The target is a PAAR domain-containing protein from Betaproteobacteria.

Target sequence: MIERFVITEGATTTANGKVTAASSDRWINDARVALEGDPVDCPACHSAGVIRLDGPRLSDTVDGKEVALSNDLCICKCSPPPRLVASQSFVCQTIDAD

Starting antibody Fv, numbered sequentially along each chain: VH: QVQLQQPGTDLVKPGASVKLSCKASGYKFTVFYMHWVKQRPGQGLEWIGNIYPYRDAINQNEKFKNKATLTVDKSSSTAYMHLSSLTSEDSAVYYCAIDGGGFLYWGQGTTLTVSS VL: DIVMTQSQKFMSTSVGDRVSVTCKASQNVRNYVAWYQQKPGQSPKALIYSASKRASGVPDRFTGSGSGTDFTLTISDVQSEDLTEYFCEQDATDIVTFGGGTKLEIK

Computed backbone of the complex, before any changes:
């Protein structure tokens, strides 16, 4: 069982980046839920990246775009891409992946 | 809907300065790099520089270091490019453009004419 | 600076042809290459990004290929509206550079 937490605006990356906008109309507390393609600042490589989905998930879409989860990728100029780190622990997907 | 609004034309005298504007709408202004590009009549595209409002970071083509100054006004979602000591070589179309994921989305450009 | 070279300034073609526009980078730019179309009197429009991905709304007769230093924009089944100018662009570093442009003309 893997828990993958929903990413919201302001979530960090493994390279000290941050999700700078979240395009969904869904909220967790006072932060909007981020979707695939949403922008991420990456200070490590001095670029603005975007969220790319990676790994197993349950389908959960807003306007045809999947909800971003912990350990999704920040596609910036870093190699390898940094990973998203959730900033909330209230909402997650529980996924059966061995 | 993303929009970049630039004035269509501007006419200035040699030796003067001008401040070209690019008003953005339809997205959170701070999250993308704003680029400026020069195109003289019948010529190719020449990158001037960019500004990243989230970090106030500027990258600039060395050729334009003493010609162009890039700023933003976050409260009005407007990017500015100040051009100094204008000559006829500065007569061109100037585009603003945002980089939101590997390519540029362009404004319609401002045609600057430097003439007495 | 990374120089982007489009060796052909002009290329002649006919409606229905397949034509390839080339762009060579002076250094490895990985896949950080985009292609733009510019019609007279208009601003550039993105066609291809990340070397091979089609921008939204771009017809599938436009394809991009290459990585590293050699890049190609291919137009299959050329249409009359495609007879215009094309620029490559790299954004692999903090400095952006454009190719010199290639104009497609009627044969």
């Amino acid at each position: 069982m893997i828990e993958r937490f929903v990413i919201t605006e302001g979530a960090t990356t493994t390279a000290n980046g941050k999700v700078t906008a979240a395009s969904s109309d869904r909220w967790i507390n006072d932060a909007r839920v981020a979707l695939e393609g949403d922008p991420v600042d990456c200070p490590a490589c001095h670029s603005a990246g975007v969220i790319r989905l990676d790994g197993p998930r349950l389908s959960d879409t807003v306007d045809g775009k999947e909800v971003a989860l912990s350990n999704d990728l920040c596609i910036c100029k870093c190699s390898p891409p940094p990973r998203l780190v959730a900033s909330q622990s209230f909402v997650c997907q529980t996924i059966d992946a061995d | 809907q993303v929009q970049l609004q630039q004035p269509g034309t501007d006419l200035v005298k040699p030796g003067a300065s001008v401040k070209l504007s690019c008003k953005a709408s339809g997205y959170k202004f701070t999250v993308f790099y704003m680029h400026w590009v020069k195109q003289r009549p019948g010529q190719g595209l020449e990158w001037i520089g960019n500004i990243y409002p989230y970090r106030d970071a500027i990258n600039q083509n060395e050729k334009f270091k003493n010609k162009a100054t890039l700023t933003v006004d976050k409260s009005s979602s407007t990017a500015y490019m100040h051009l100094s000591s204008l000559t006829s070589e500065d007569s061109a179309v100037y585009y603003c453009a945002i980089d939101g994921g590997g390519f540029l989305y362009w404004g319609q450009g401002t045609t600057l004419t430097v003439s007495s | 600076d990374i120089v982007m070279t489009q060796s052909q300034k002009f290329m002649s073609t006919s409606v229905g042809d397949r034509v390839s526009v080339t762009c060579k980078a002076s250094q490895n730019v990985r896949n950080y290459v985009a292609w733009y179309q510019q019609k007279p009197g208009q601003s550039p429009k993105a066609l291809i990004y990340s070397a091979s991905k089609r921008a939204s709304g771009v017809p599938d007769r436009f394809t991009g290929s290459g990585s590293g230093t050699d890049f190609t924009l291919t137009i299959s089944d050329v249409q009359s509206e495609d007879l215009t100018e094309y620029f490559c662009e790299q954004d692999a570093t903090d400095i952006v550079t454009f190719g010199g442009g290639t104009k497609l003309e009627i044969k």

The structures here are computed rather than measured, so read every effect on binding as a prediction.

## Trial 1: VH Lys28Ile

VH Lys28, in CDR-H1, forms a salt bridge with target Glu9, hydrogen-bonds to the Thr20 backbone and rests against Ala21. Swapping it for isoleucine is predicted to weaken binding greatly. No reliable pose emerges, probably because a hydrocarbon side chain can make neither polar link.

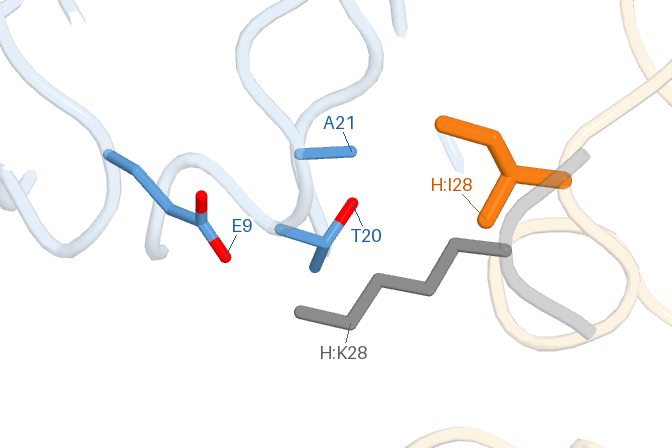
VH Lys28Ile beside target Glu9, Thr20 and Ala21, with the old side chain gray, the new one orange and target residues blue. Only one of the repeated predictions is pictured each time, with dashes for its possible hydrogen bonds; the text counts only contacts that most of the models share.

## Trial 2: VH Arg55Ser

In CDR-H2, VH Arg55 pairs with target Asp41 and leans on Pro43. Serine is strongly disfavored by the calculation. The Fv cannot be placed with confidence, which suggests that the aspartate needs a long, positively charged partner.

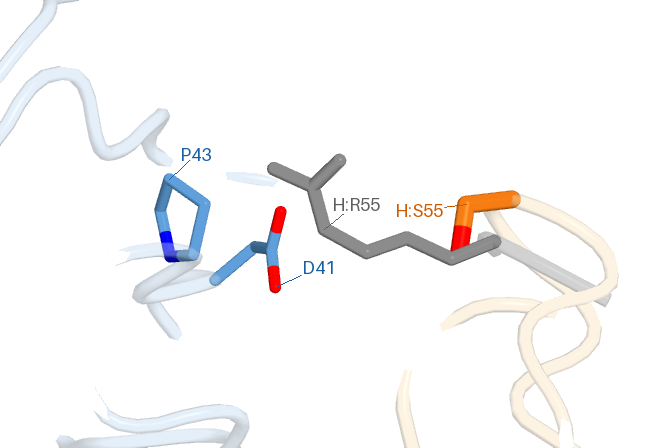
VH Arg55Ser with target Asp41 and Pro43.

## Trial 3: VH Tyr52His

VH Tyr52, in the same loop, hydrogen-bonds to target Asp41 and lies against it and Ala48. With histidine, the modelled interface deteriorates sharply, leaving no convincing pose. Histidine can form hydrogen bonds, but probably lacks the reach of the tyrosine hydroxyl.

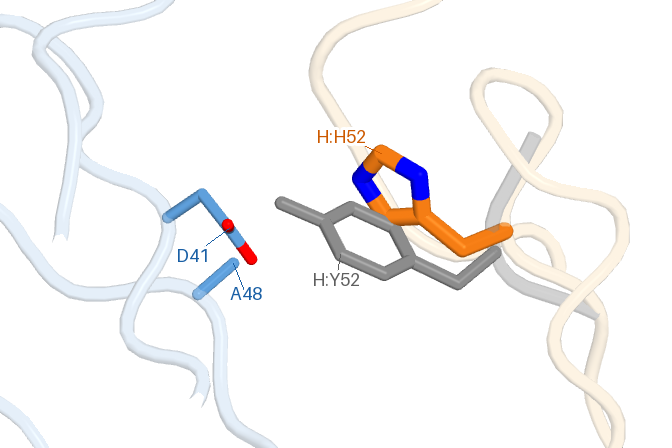
VH Tyr52His laid onto the parent's pose, with target Asp41 and Ala48.

## Trial 4: VH Phe32Pro

The ring of VH Phe32, in CDR-H1, sits on target Pro39. A swap to proline is predicted to be very harmful. The binding mode becomes uncertain, perhaps because proline both removes the aromatic surface and constrains the loop's backbone.

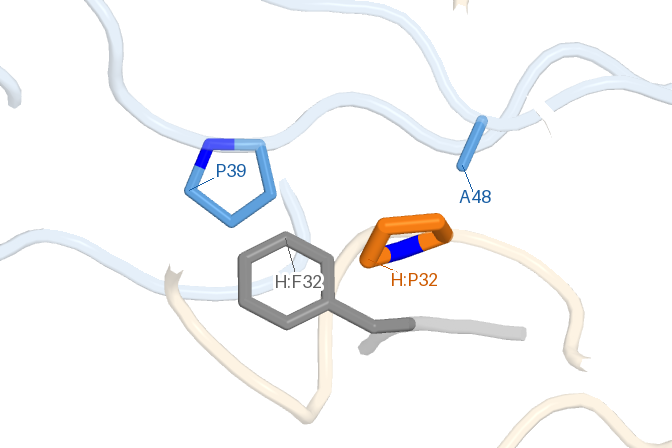
VH Phe32Pro near target Pro39 and Ala48.

## Trial 5: VH Tyr54Lys

VH Tyr54, in CDR-H2, covers target Thr20 and Asp41. Lysine here is predicted to be neutral, and the starting design remains the parent sequence. The lysine forms a salt bridge with Asp41 but leaves Thr20, and the pose shifts, trading several neighboring contacts. Gains and losses seem to cancel.

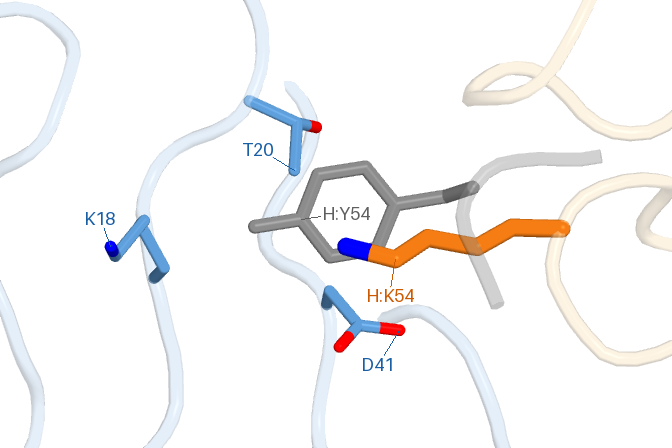
VH Tyr54Lys with target Lys18, Thr20 and Asp41.

## Trial 6: VH Gly100Leu

VH Gly100, in CDR-H3, only grazes target Val50. Leucine is predicted to strengthen binding and joins the parent sequence.

The leucine itself makes no consistent contact, but the pose moves. VH Tyr52 now meets target Ser47, VH Arg55 meets His46, and VH Asn59 hydrogen-bonds to Lys77. Meanwhile VH Val31 leaves target Pro39, and VH Tyr33 loses His46 and Ser47. The benefit may come indirectly through loop shape; the contacts alone do not explain it.

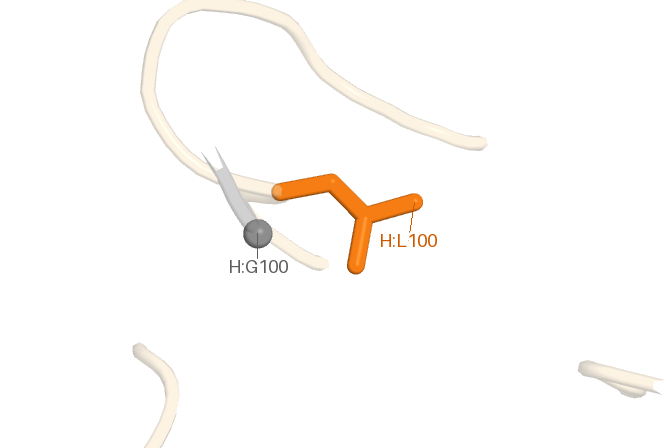
VH Gly100Leu, with the old binder laid onto the new pose and no target residue close enough to draw.

## Trial 7: VH Tyr33Thr

VH Tyr33, in CDR-H1, now rests on target Ala48 and hydrogen-bonds to its backbone. With threonine the modelled interface improves, and the swap is carried forward.

Threonine only brushes Ala48. However, VH Val31 regains target Pro39, VH Tyr54 settles on Thr20, and VL Tyr32 hydrogen-bonds to the Cys76 backbone, while VH Asn59 and VL Asp94 release Lys77. A smaller side chain may let the surrounding loops seat better.

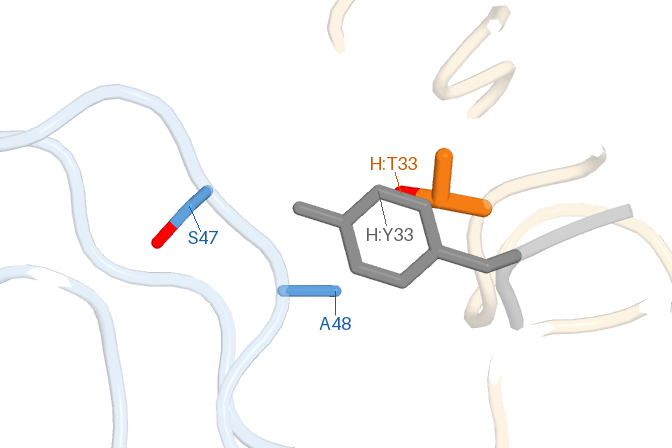
VH Tyr33Thr beside target Ser47 and Ala48.

## Trial 8: VH Tyr54Gly

In this parent sequence, VH Tyr54 hydrogen-bonds to target Lys18 as well as covering Thr20 and Asp41. Glycine is predicted to be highly deleterious. It holds no lasting contact, and VH Lys28 loses its links to target Glu9 and Thr20. Since lysine was tolerated earlier, the position seems to need a substantial side chain, though not necessarily a ring.

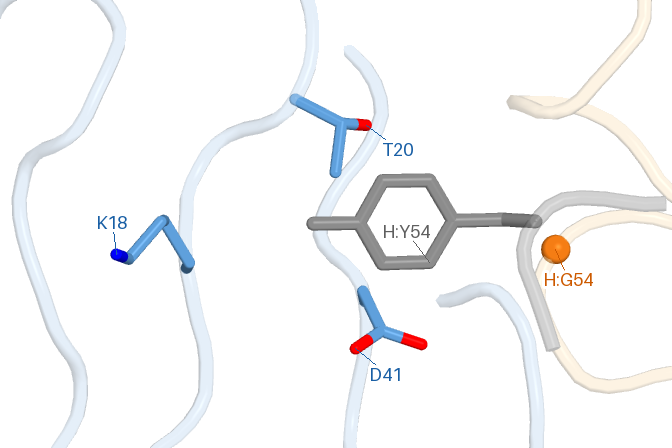
VH Tyr54Gly with target Lys18, Thr20 and Asp41.

## Trial 9: VH Tyr52Leu

VH Tyr52 now spans target Asp41, Ser47 and Ala48, still hydrogen-bonded to the aspartate. The calculation strongly disfavors leucine. It keeps Ser47 and Ala48 but loses Asp41 entirely, so hydrophobic bulk alone appears insufficient.

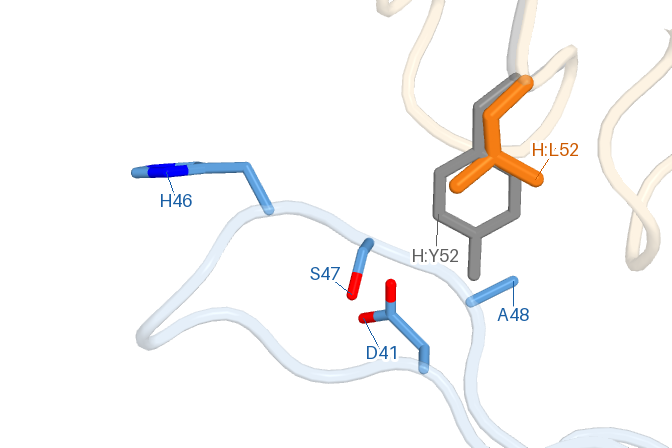
VH Tyr52Leu among target Asp41, His46, Ser47 and Ala48.

## Trial 10: VH Arg55Asn

VH Arg55 lies along target Pro43 and His46 while forming its salt bridge with Asp41. Asparagine is predicted to weaken binding severely, and no trustworthy pose results. Like serine, it is polar but presumably lacks the necessary length and charge.

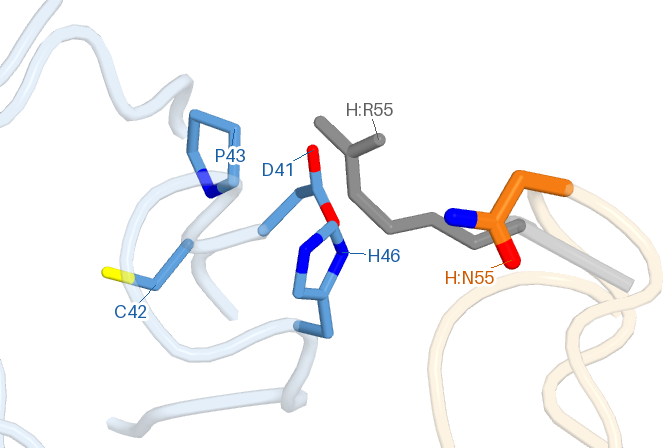
VH Arg55Asn with target Asp41, Cys42, Pro43 and His46.

## Trial 11: VH Arg55Lys and VL Lys53Glu

VH Arg55, the partner of target Asp41, becomes lysine. At the same time VL Lys53, in CDR-L2, which sits against the like-charged target Arg52, becomes glutamate. The pair is predicted to be beneficial, and both swaps enter the parent sequence.

VH Lys55 keeps the salt bridge and adds hydrogen bonds to the backbones of target Cys42 and Cys45. Nearby, VH Thr33 gains target Ser47 and a hydrogen bond to the Ala48 backbone, and VH Ala57 reaches His46. VL Glu53 finds no stable partner, so any contribution probably comes from relieving repulsion. Neither swap is tested alone, so the credit cannot be assigned.

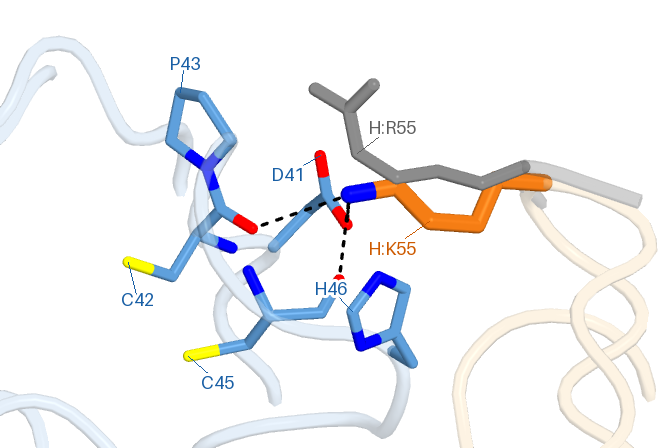
VH Arg55Lys with target Asp41, Cys42, Pro43, Cys45 and His46.

## Trial 12: VH Val31Trp

VH Val31, in CDR-H1, nestles against target Thr20 and Pro39. Tryptophan makes the modelled interface deteriorate badly. No well-defined pose is found, most likely because the indole is too large for this space.

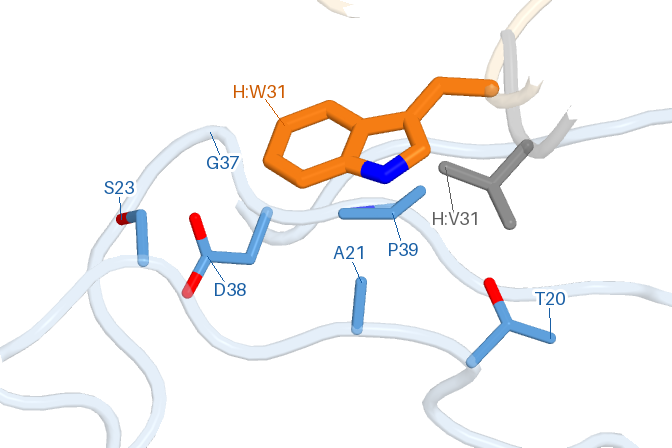
VH Val31Trp near target Thr20, Ala21, Gly37 and Pro39.

## Trial 13: VH Ala57Asn

VH Ala57, in CDR-H2, touches target His46. Asparagine is predicted to be harmful. It hydrogen-bonds to the His46 backbone, but VH Thr33 loses its hold on target Ser47 and Ala48, and VH Lys55 loses its bond to Cys42. Accommodating the larger residue apparently costs more than the new bond returns.

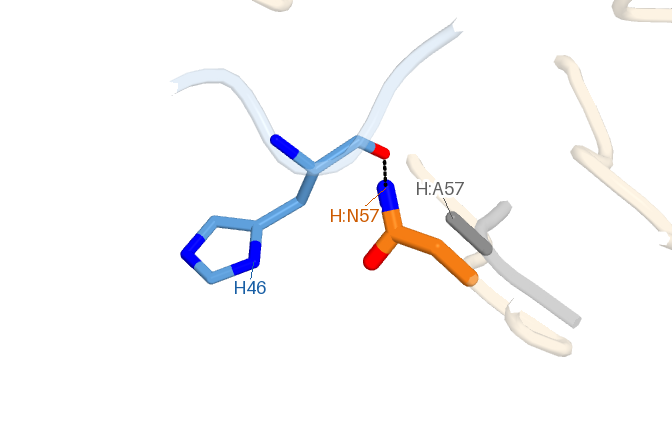
VH Ala57Asn beside target His46.

## Trial 14: VH Tyr52Phe

Phenylalanine removes only the hydroxyl of VH Tyr52, which hydrogen-bonds to target Asp41 while the residue lies along His46, Ser47 and Ala48. The swap is predicted to weaken binding drastically, and the pose becomes unreliable. Together with histidine and leucine, this points to a need for a hydroxyl held within reach of Asp41.

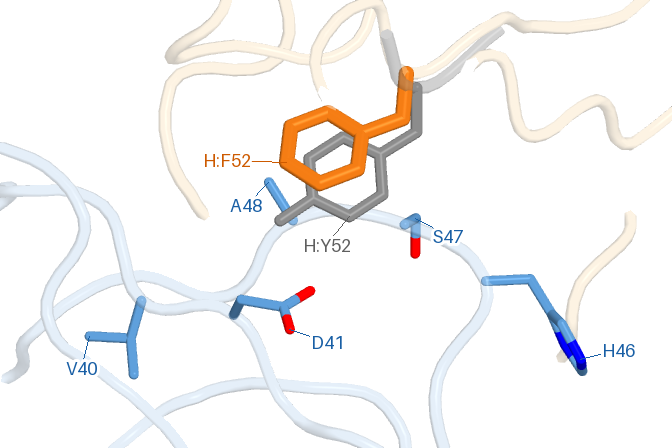
VH Tyr52Phe laid onto the parent's pose, with target Asp41, His46, Ser47 and Ala48.

## Trial 15: VH Leu100Arg

VH Leu100 makes only glancing contact with target Val50. Arginine is heavily disfavored by the calculation. It hydrogen-bonds to the target's Gly37 backbone and pairs with Asp38, but also approaches the positive Lys65. VH Thr33 loses its links to target Ser47 and Ala48, and VH Tyr52 leaves His46. Repulsion and disturbed packing plausibly outweigh the new salt bridge.

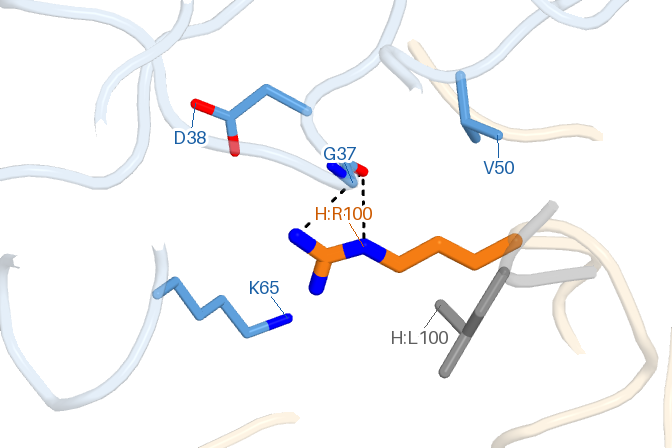
VH Leu100Arg with target Gly37, Asp38, Val50 and Lys65.

## Trial 16: VL Tyr32Gly

VL Tyr32, in CDR-L1, lies against target Ile75 and hydrogen-bonds to the Cys76 backbone. Glycine is predicted to be strongly deleterious. Both contacts vanish, as do the bonds from VH Lys55 to target Cys42 and Cys45, so this tyrosine may help position the whole Fv.

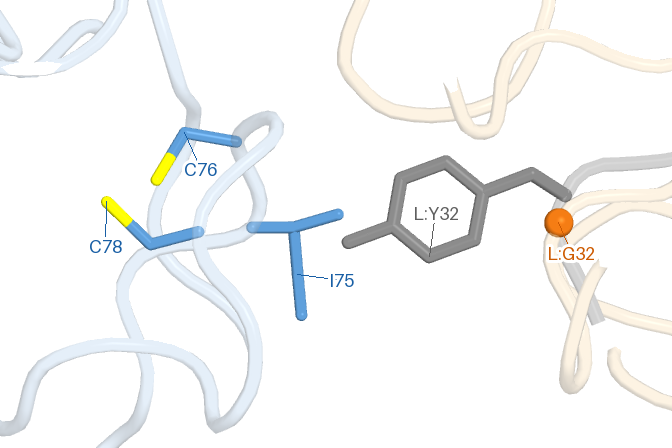
VL Tyr32Gly near target Ile75, Cys76 and Cys78.

## Trial 17: VH Phe32Tyr and VH Asn59Leu

VH Phe32, on target Pro39, becomes tyrosine, while VH Asn59 in CDR-H2, hydrogen-bonded to the target's His46 backbone, becomes leucine. Together they are predicted to weaken binding, and neither is kept. The tyrosine retains Pro39 and adds a hydrogen bond to the target's Gly37 backbone, whereas the leucine merely rests on His46. Losing the asparagine's bond may be the cost, but the two effects cannot be separated.

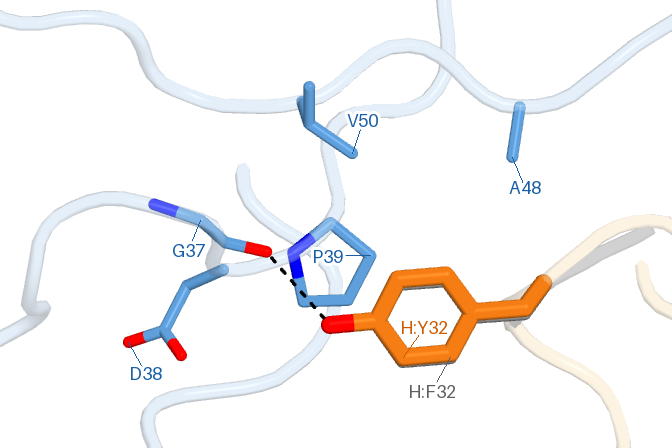
VH Phe32Tyr with target Gly37, Asp38 and Pro39.

## The resulting design

The best design comes from trial 11 and carries VH Tyr33Thr, Arg55Lys and Gly100Leu with VL Lys53Glu. The calculation favors it over the starting Fv by a wide margin, and its interface is modelled with confidence.

Final sequence: VH: QVQLQQPGTDLVKPGASVKLSCKASGYKFTVFTMHWVKQRPGQGLEWIGNIYPYKDAINQNEKFKNKATLTVDKSSSTAYMHLSSLTSEDSAVYYCAIDLGGFLYWGQGTTLTVSS VL: DIVMTQSQKFMSTSVGDRVSVTCKASQNVRNYVAWYQQKPGQSPKALIYSASERASGVPDRFTGSGSGTDFTLTISDVQSEDLTEYFCEQDATDIVTFGGGTKLEIK

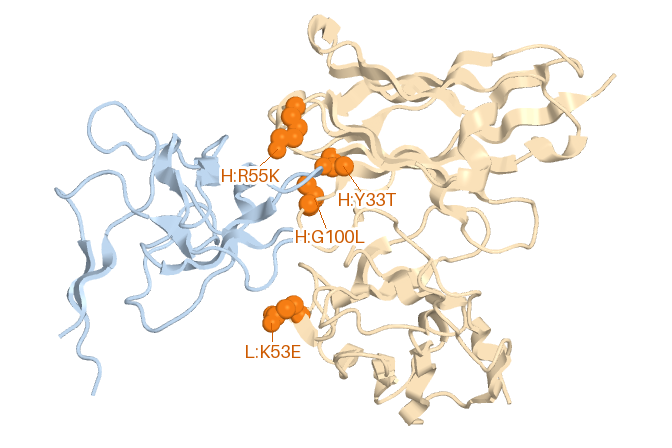
The final complex, with the target pale blue, the binder pale orange and side chains that differ from the start as orange spheres.

## What this target wants

The predictions favor a CDR-H2 built around target Asp41: tyrosine at VH 52, a long positive side chain at VH 55, and a substantial residue at VH 54. In CDR-H1 they favor lysine at VH 28 by the target's Thr20 backbone, with a compact valine at VH 31 and phenylalanine at VH 32 against Pro39.

Along target His46 to Ala48, modest side chains are preferred: threonine at VH 33, alanine at VH 57 and possibly asparagine at VH 59. At VH 100, leucine is favored over glycine and arginine despite making little contact.

On the VL side, the models favor Tyr32 against target Ile75 and Cys76, and perhaps no positive charge facing target Arg52. VL Arg30 engages target Lys77 to Ser79, and VL Asp91 pairs with Lys77, though neither position is varied.

The predictions argue against removing the partners of Asp41, cutting contact tyrosines back to glycine, crowding snug positions, and adding a polar bond at the expense of neighboring contacts.